Student: The target is a MoaD/ThiS family protein from Candidatus Methanosuratincola sp.

Target sequence: MKVRVTYMAVLRGVSEIPEREIEFNGSTLGDLVEFLRATEPAALKSRMFDESSRMRADIVVFINDADSMLTGGMAAPLKDGDEVVFLPSVHGG

Starting nanobody: QVQLVESGGGLVQAGGSLRLSCAVSGRTSSVRSVGWFRQAPGKEREFVAGINWNRGSTYVADSAKGRFTISRDNAKNSVYLQMDSLKPEDTALYYCAALSLNFRRLMRYPEAYDYWGQGTQVTVSS

Structure prediction before any mutation:
């Protein structure tokens, strides 16, 4: 399937192409994240994933206009043409 | 590539009104949403209101709901924040910012915005 991936904030700064279409085998956010873990440059991966290869807790993921945690987390379904946004967000006062 | 300039700030008595303007220039075709944020001394920058460029859909933070209205003039590439029933708590430096996506839920995250204005001061006296 094919989705559009956008990296924002500090992820944009360490990404060569922060907005692009990604074609991968799978149907869920978890499948996409596994593909990105295998294919993205080291600088981007070190900011996205911790030493246990889990996505860092400060990264909010949107599938279209929905927070992925509300649609199933890593099990959240994806469709062709979906837009997936990775946003590191610092906590505020 | 995108410049934003705020204007319309000033000193106003509690209960009064101000209208802020945000002039957007440069590569405006990449702008999908505009948000207004504010920052009071010693506090974090907080979302006030946002507008979707194409649909004109608006979103207002709970603290401003019923008092503030956001609008856009497409011909002037400008966004406005009408602030009514102002309170001393509204005293802050107000910023507009441009976002390259039209996701409603992204509008409240300052980290999602790539371009920021310099800010305009709003001071509400009691």
């Amino acid at each position: 399937m094919k989705v559009r991936v956008t990296y924002m904030a500090v992820l944009r700064g360490v990404s060569e192409i922060p907005e692009r279409e990604i074609e991968f085998n799978g149907s869920t956010l978890g499948d996409l994240v596994e593909f990105l873990r295998a294919t993205e440059p080291a600088a981007l991966k070190s900011r996205m994933f911790d030493e246990s290869s889990r996505m860092r807790a400060d990264i909010v993921v949107f599938i279209n206009d929905a927070d992925s945690m509300l649609t199933g987390g890593m099990a959240a379904p994806l469709k062709d043409g979906d837009e997936v946004v990775f946003l590191p967000s610092v906590h505020g006062g | 590539q995108v410049q934003l300039v705020e204007s319309g700030g000033g000193l106003v008595q509690a209960g009064g009104s101000l209208r802020l303007s945000c002039a957007v220039s440069g590569r405006t075709s990449s702008v999908r949403s505009v948000g207004w944020f504010r920052q009071a001394p010693g506090k974090e920058r907080e979302f006030v209101a946002g507008i979707n460029w194409n649909r004109g859909s608006t979103y207002v933070a709970d603290s401003a709901k019923g008092r503030f209205t956001i609008s856009r003039d497409n011909a002037k590439n400008s966004v406005y924040l009408q602030m009514d029933s102002l309170k001393p708590e509204d005293t802050a430096l107000y910023y507009c910012a441009a976002l390259s996506l039209n996701f409603r839920r992204l509008m409240r995250y300052p980290e999602a915005y790539d371009y920021w204005g310099q800010g305009t001061q709003v001071t509400v006296s009691s």

Tutor: Every structure and binding effect here is predicted, and none is measured.

Student: Numbering sequentially, the binder's CDR3 residue Phe103 packs against target Phe62, Asn64, Asp65, Glu83 and Val85. After p.Phe103Asn, does the nanobody bind more or less avidly?

Tutor: Far less avidly, the predictions suggest, with no reliable pose. A small amide probably cannot fill the ring's place. We keep the starting design as the parent, our best so far.

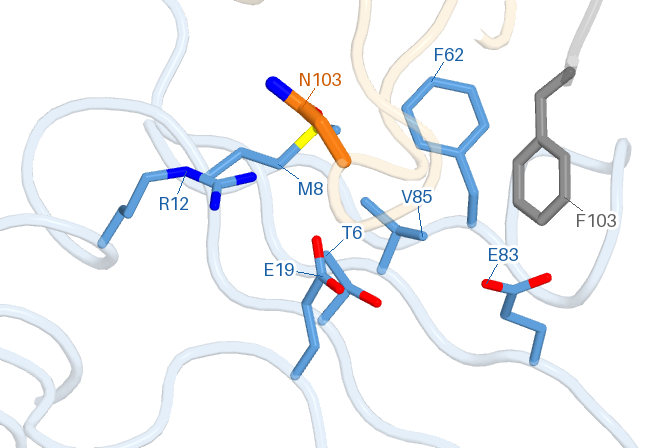
The p.Phe103Asn candidate overlaid on the parent's pose near target Phe62, Glu83 and Val85, with the old side chain gray, the new orange and target residues blue. The close-ups each come from a single predicted structure, whose polar contacts are dashed; the description keeps to bonds found in a majority of the models.

Student: Also in CDR3, Leu101 touches target Met8, and Leu106 touches Met8 and Phe62. Does binding survive p.Leu101Ser with p.Leu106Ile intact?

Tutor: Yes, predicted binding holds, and the parent stays. Ser101 only grazes Met8, while Ile106 adds target Val85 and binder Phe103 leaves Phe62. Gains and losses may cancel.

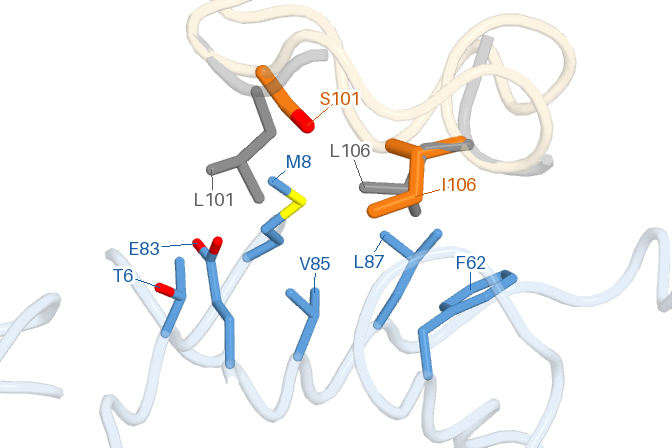
Substitutions p.Leu101Ser and p.Leu106Ile near target Met8, Phe62 and Val85.

Student: Binder Leu99 brushes target Met8, while Arg105 rests on Phe62 and hydrogen-bonds to Asp65. Does combining p.Leu99Pro, p.Phe103Ser and p.Arg105Gly improve binding, or is it a liability?

Tutor: It's a severe predicted liability, with no dependable pose. Losing the ring could suffice, but proline and glycine may also disturb the loop.

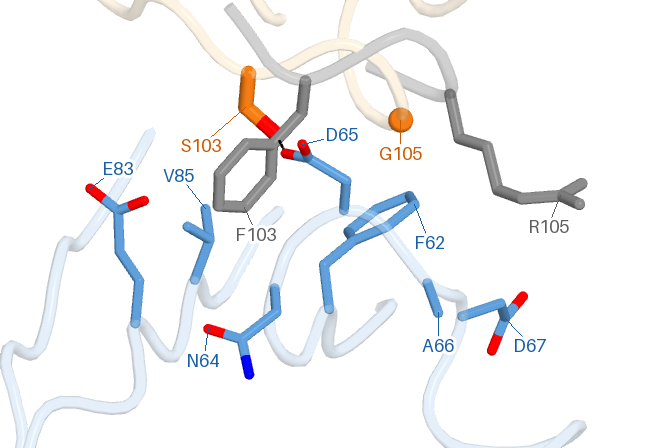
Substitutions p.Phe103Ser and p.Arg105Gly near target Phe62, Asp65 and Val85.

Student: Binder Asn102 has no stable contact, and Leu106 lies on target Met8 and Phe62. Is the p.Asn102Asp, p.Leu106Ile candidate going to bind worse?

Tutor: No, better in the predictions, so it becomes the parent. Ile106 trades Met8 for target Leu87, and binder Tyr109 gains Val60. Asp102 still makes no lasting contact. Hydrophobic repacking may help, but neither substitution is isolated.

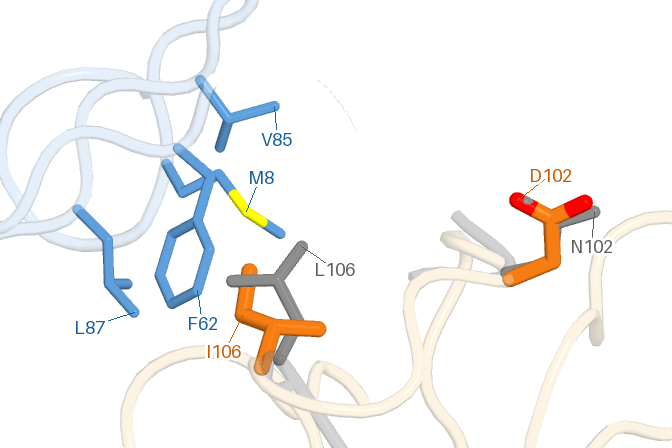
Substitutions p.Asn102Asp and p.Leu106Ile, with target Met8, Phe62 and Leu87.

Student: Binder Arg104 hydrogen-bonds to target Asp65 through its backbone. Is binding more or less avid after p.Arg104Thr?

Tutor: Apparently neither; predicted binding is unchanged, as is the parent. Threonine keeps the backbone bond, so the arginine side chain seems dispensable.

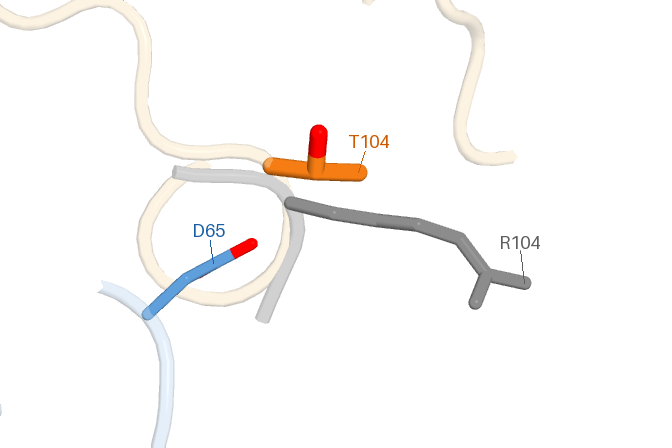
Substitution p.Arg104Thr beside target Asp65.

Student: Phe103 still covers its patch, from target Phe62 to Val85, and Arg104 holds Asp65. Does binding withstand p.Phe103Leu with p.Arg104Ala?

Tutor: No, it's predicted to weaken. Ala104 keeps the backbone bond, but Leu103 touches only Asp65, and binder Tyr109 loses Val60. I suspect leucine lacks the ring's broad surface.

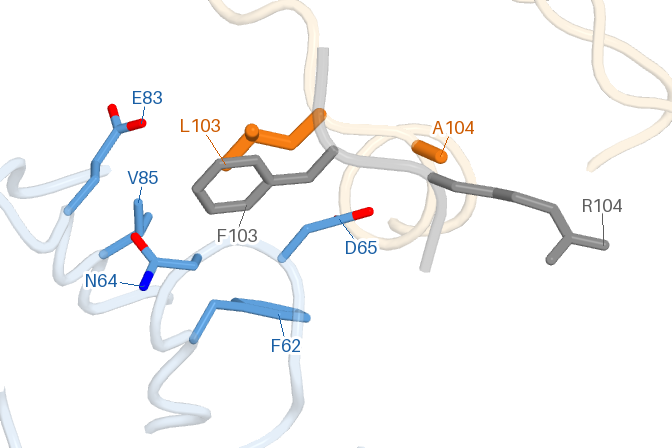
Substitutions p.Phe103Leu and p.Arg104Ala near target Phe62, Asp65 and Val85.

Student: Binder Arg105 forms a salt bridge with target Asp65, and binder Asp114 with target Arg12. Does p.Arg105His with p.Asp114Tyr help or hurt?

Tutor: Neither; it's computed to be neutral, and we keep the parent. His105 retains a backbone bond to Asp65, and Tyr114 lies against Arg12. The salt bridges seem replaceable, perhaps because water weakens exposed charge pairs.

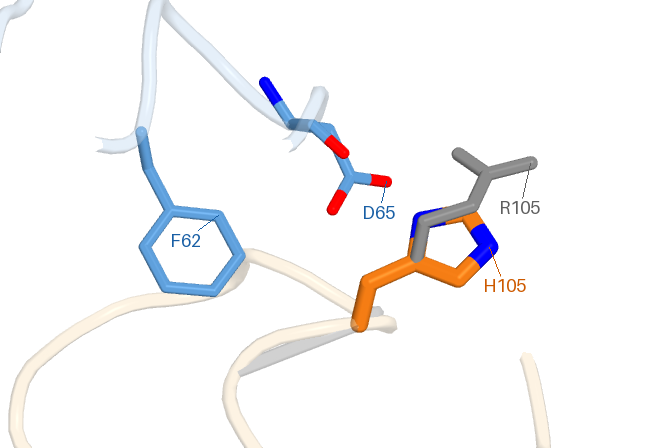
Substitution p.Arg105His near target Phe62 and Asp65.

Student: Arg104 and Arg105 hold target Asp65, while Ile106 touches Phe62 and Leu87. Will a candidate with p.Arg104Thr, p.Arg105Ser and p.Ile106Leu bind worse?

Tutor: No, it's predicted to bind better, and all three carry forward. Thr104 and Ser105 hydrogen-bond to Asp65 through backbone and side chain, Ser105 touches Phe62, and Leu106 regains Met8. Binder Leu101 loses Val85, and Tyr109 loses Val60. Short hydroxyl side chains plausibly suit the carboxylate, though Thr104 alone is neutral.

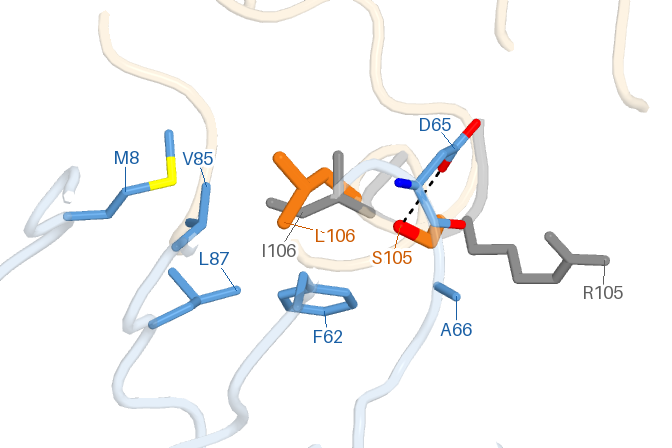
Substitutions p.Arg105Ser and p.Ile106Leu near target Met8, Phe62 and Asp65.

Student: Binder Pro110 has no persistent contact, and Asp114 now only skims target Arg12. After p.Pro110Val with p.Asp114Gln, is binding more or less avid?

Tutor: More avid, the modelling suggests, making this the parent. Gln114 packs against Arg12, and Val110 brushes target His91. Binder Leu101 regains Val85 and Tyr109 reaches Gly93, while Ala112 loses Met8. The loop may settle better, through either substitution or both.

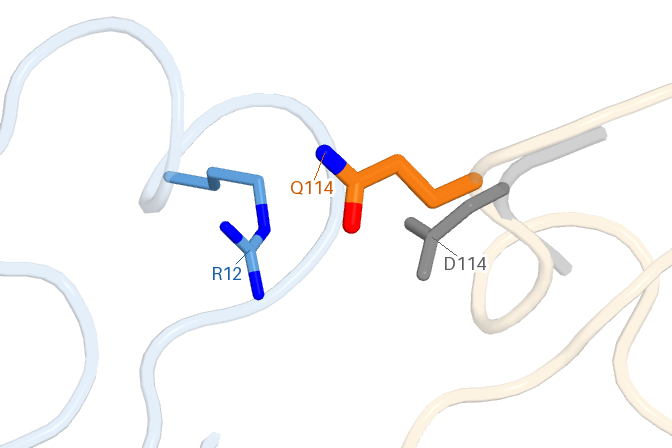
Substitution p.Asp114Gln beside target Arg12.

Student: Binder Arg108 just grazes the target's terminal Gly93. Does binding come through p.Arg108Lys intact?

Tutor: Yes, intact as predicted, without displacing the parent. Lys108 finds no stable partner and binder Tyr109 loses Gly93, so those contacts probably contribute little.

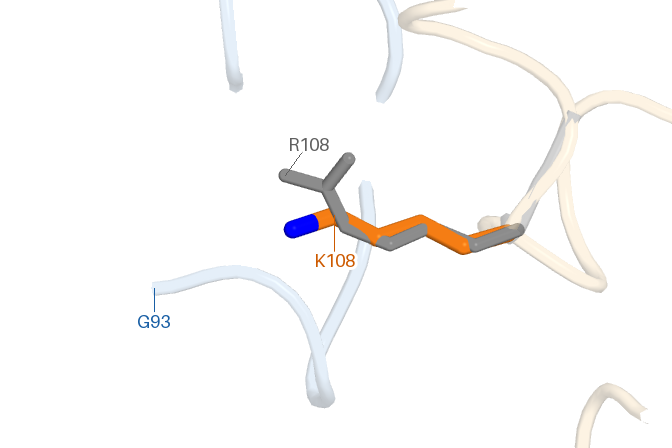
Substitution p.Arg108Lys near target Gly93.

Student: Val110 brushes target His91, while binder Glu111 hydrogen-bonds to Ser89 and the Val90 backbone. Is p.Val110Gly with p.Glu111Gln an improvement or a liability?

Tutor: A large liability in the predictions. Gly110 loses contact, Gln111 merely skims the area without those bonds, and binder Tyr109 leaves Ser89. An amide may accept hydrogen bonds less well than the carboxylate, and glycine may loosen the loop.

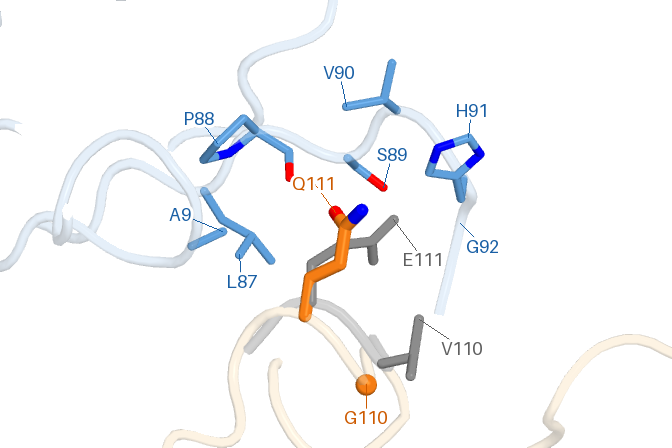
Substitutions p.Val110Gly and p.Glu111Gln near target Ser89, Val90 and His91.

Student: Binder Ser100 lightly touches target Met8 and Glu19, and Leu106 sits against Met8, Phe62 and Val85. Is the p.Ser100Asp, p.Leu106Tyr candidate going to bind worse?

Tutor: Yes, far worse by prediction, and no trustworthy pose emerges. Tyrosine may overfill leucine's space, or aspartate may repel Glu19.

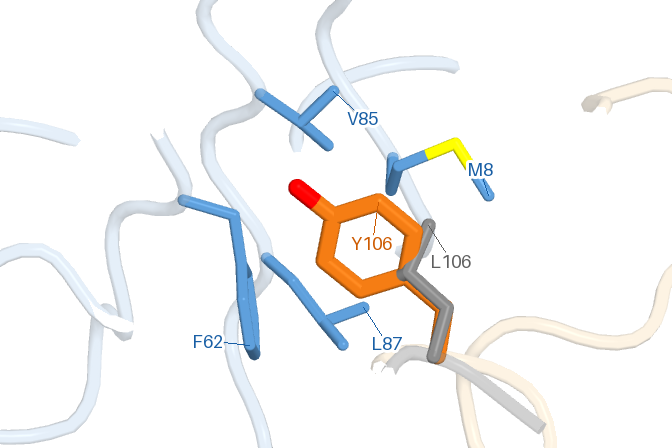
Substitution p.Leu106Tyr near target Met8, Phe62 and Val85.

Student: From that same marginal position, does p.Ser100Arg make binding more or less avid?

Tutor: Neither, the predictions suggest, so Ser100 stays. Arg100 forms a salt bridge with target Glu19 but approaches the positive Arg12, so attraction and repulsion may offset each other.

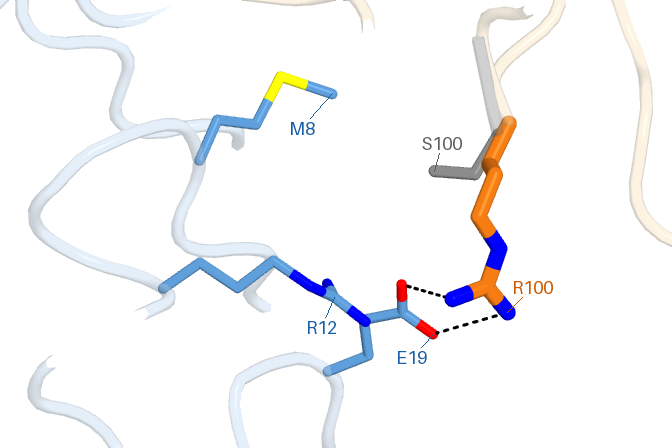
Substitution p.Ser100Arg near target Arg12 and Glu19.

Student: Leu101 contacts target Thr6, Met8 and Val85. Tyr109 spans Phe62, Leu87, Ser89 and Gly93, and Glu111 bonds to Ser89 and Val90. Does binding survive p.Leu101Pro, p.Tyr109Asn and p.Glu111Ile together?

Tutor: No, predicted binding weakens sharply, leaving no credible pose. Lost aromatic packing, lost hydrogen bonds and a proline-constrained backbone could each contribute.

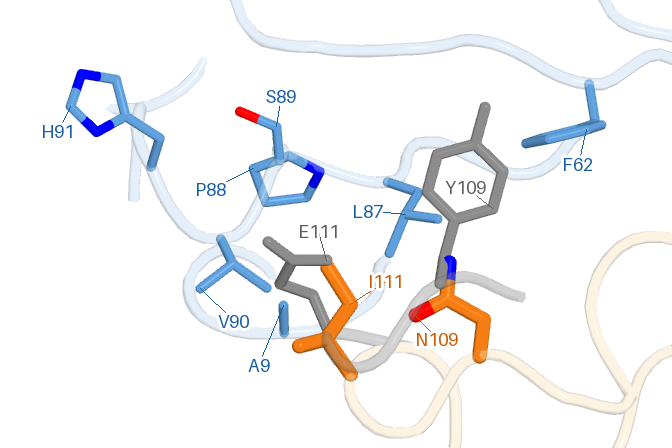
Substitutions p.Tyr109Asn and p.Glu111Ile near target Phe62, Leu87 and Ser89.

Student: Glu111 holds target Ser89 and Val90, and Gln114 leans on Arg12. Does p.Glu111Gly with p.Gln114Lys improve binding or hinder it?

Tutor: It's predicted to hinder it. Gly111 instead makes backbone bonds to target Ala9 and Arg12, and Lys114 loses contact, perhaps repelled by Arg12. Binder Ala112 swaps Leu87 for Met8, and Leu101 leaves Val85. The new bonds apparently cannot cover the losses.

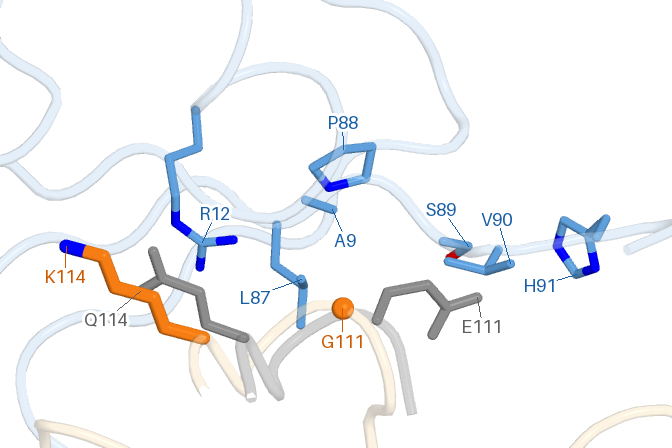
Substitutions p.Glu111Gly and p.Gln114Lys near target Ala9, Arg12 and Ser89.

Student: Ser100 skims target Met8 and Glu19, Ser105 engages Phe62 and Asp65, and Ala112 touches Leu87. Will p.Ser100Pro, p.Ser105Asn and p.Ala112Val together bind worse?

Tutor: Yes, much worse in the modelling. Pro100 loses contact, and Asn105 still bonds to Asp65 but leaves Phe62. Val112 adds Met8, while binder Leu106 loses it. Crowding or backbone strain is possible, but the contacts don't single out a cause.

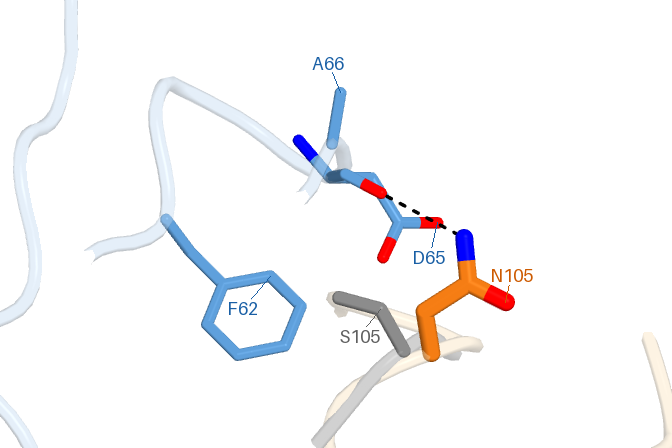
Substitution p.Ser105Asn near target Phe62 and Asp65.

Student: Phe103 and Leu106 both rest on target Phe62 and Val85. After p.Phe103Leu with p.Leu106Ile, is binding more or less avid?

Tutor: Far less avid, the predictions indicate. Leu103 touches only Asp65, and Ile106 only Leu87. Binder Gln114 loses Arg12, though Ser105 gains a bond to the Asp65 backbone. Since Ile106 is tolerated in earlier candidates, the missing ring is the likelier cause.

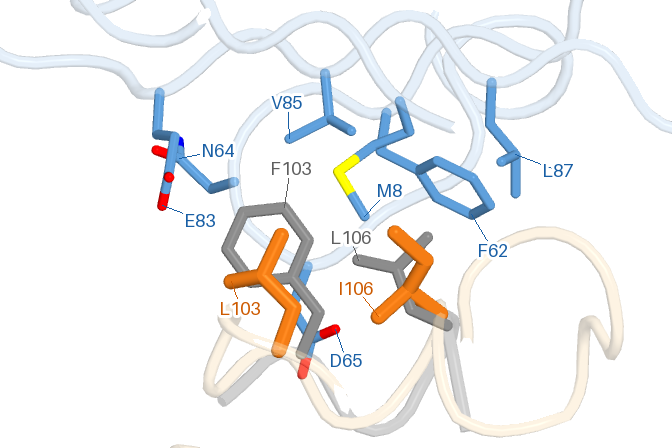
Substitutions p.Phe103Leu and p.Leu106Ile near target Phe62, Asp65 and Leu87.

Student: Leu101 packs against target Thr6, Met8 and Val85. Does binding survive p.Leu101Asn intact?

Tutor: Yes, and it's predicted to improve, so Asn101 is kept. It gives up that packing and hydrogen-bonds to target Glu83. At this edge of the hydrophobic patch, an amide donor seems worth more than leucine's bulk.

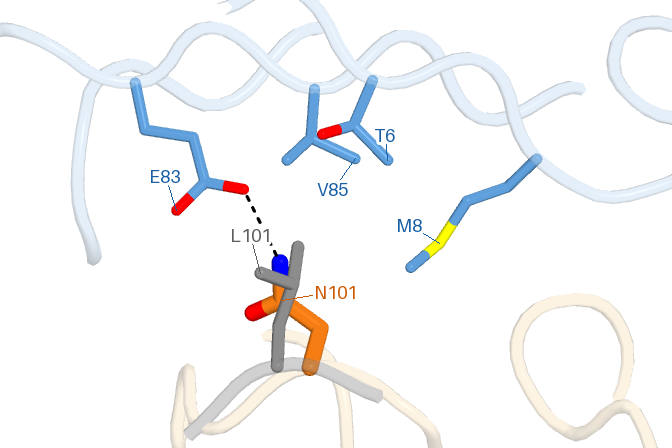
Substitution p.Leu101Asn near target Thr6, Met8, Glu83 and Val85.

Student: Which design is best overall?

Tutor: That last candidate, which is predicted to bind far better than the start and has a confidently modelled interface. It carries p.Leu101Asn, p.Asn102Asp, p.Arg104Thr, p.Arg105Ser, p.Pro110Val and p.Asp114Gln.

Final sequence: QVQLVESGGGLVQAGGSLRLSCAVSGRTSSVRSVGWFRQAPGKEREFVAGINWNRGSTYVADSAKGRFTISRDNAKNSVYLQMDSLKPEDTALYYCAALSNDFTSLMRYVEAYQYWGQGTQVTVSS

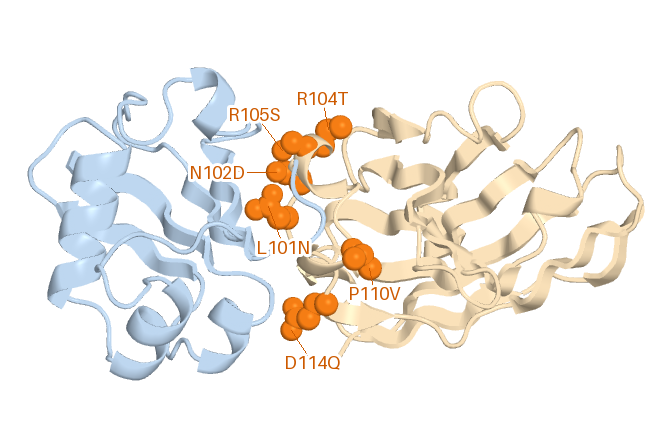
The final complex, with the target pale blue, the binder pale orange and side chains that differ from the start as orange spheres.

Student: So what does this target want from a binder?

Tutor: The predictions favor a CDR3 that covers target Met8, Phe62, Val85 and Leu87, using phenylalanine at 103, leucine or isoleucine at 106, tyrosine at 109 and a small alanine at 112. Around that patch, they favor asparagine at 101 for target Glu83, backbone bonds and short hydroxyl side chains at 104 and 105 for Asp65, and glutamine at 114 against Arg12. Binder Glu111 bonds to target Ser89, Val90 and His91, and framework Glu44 also reaches His91.

Avoid replacing Phe103 or Glu111, since every candidate that does so has weaker predicted binding. Be wary too of proline at 99 to 101, aspartate at 100, tyrosine at 106 and lysine at 114. Like the substitutions at 109, 111 and 112, these appear only in combinations, so their individual effects remain uncertain.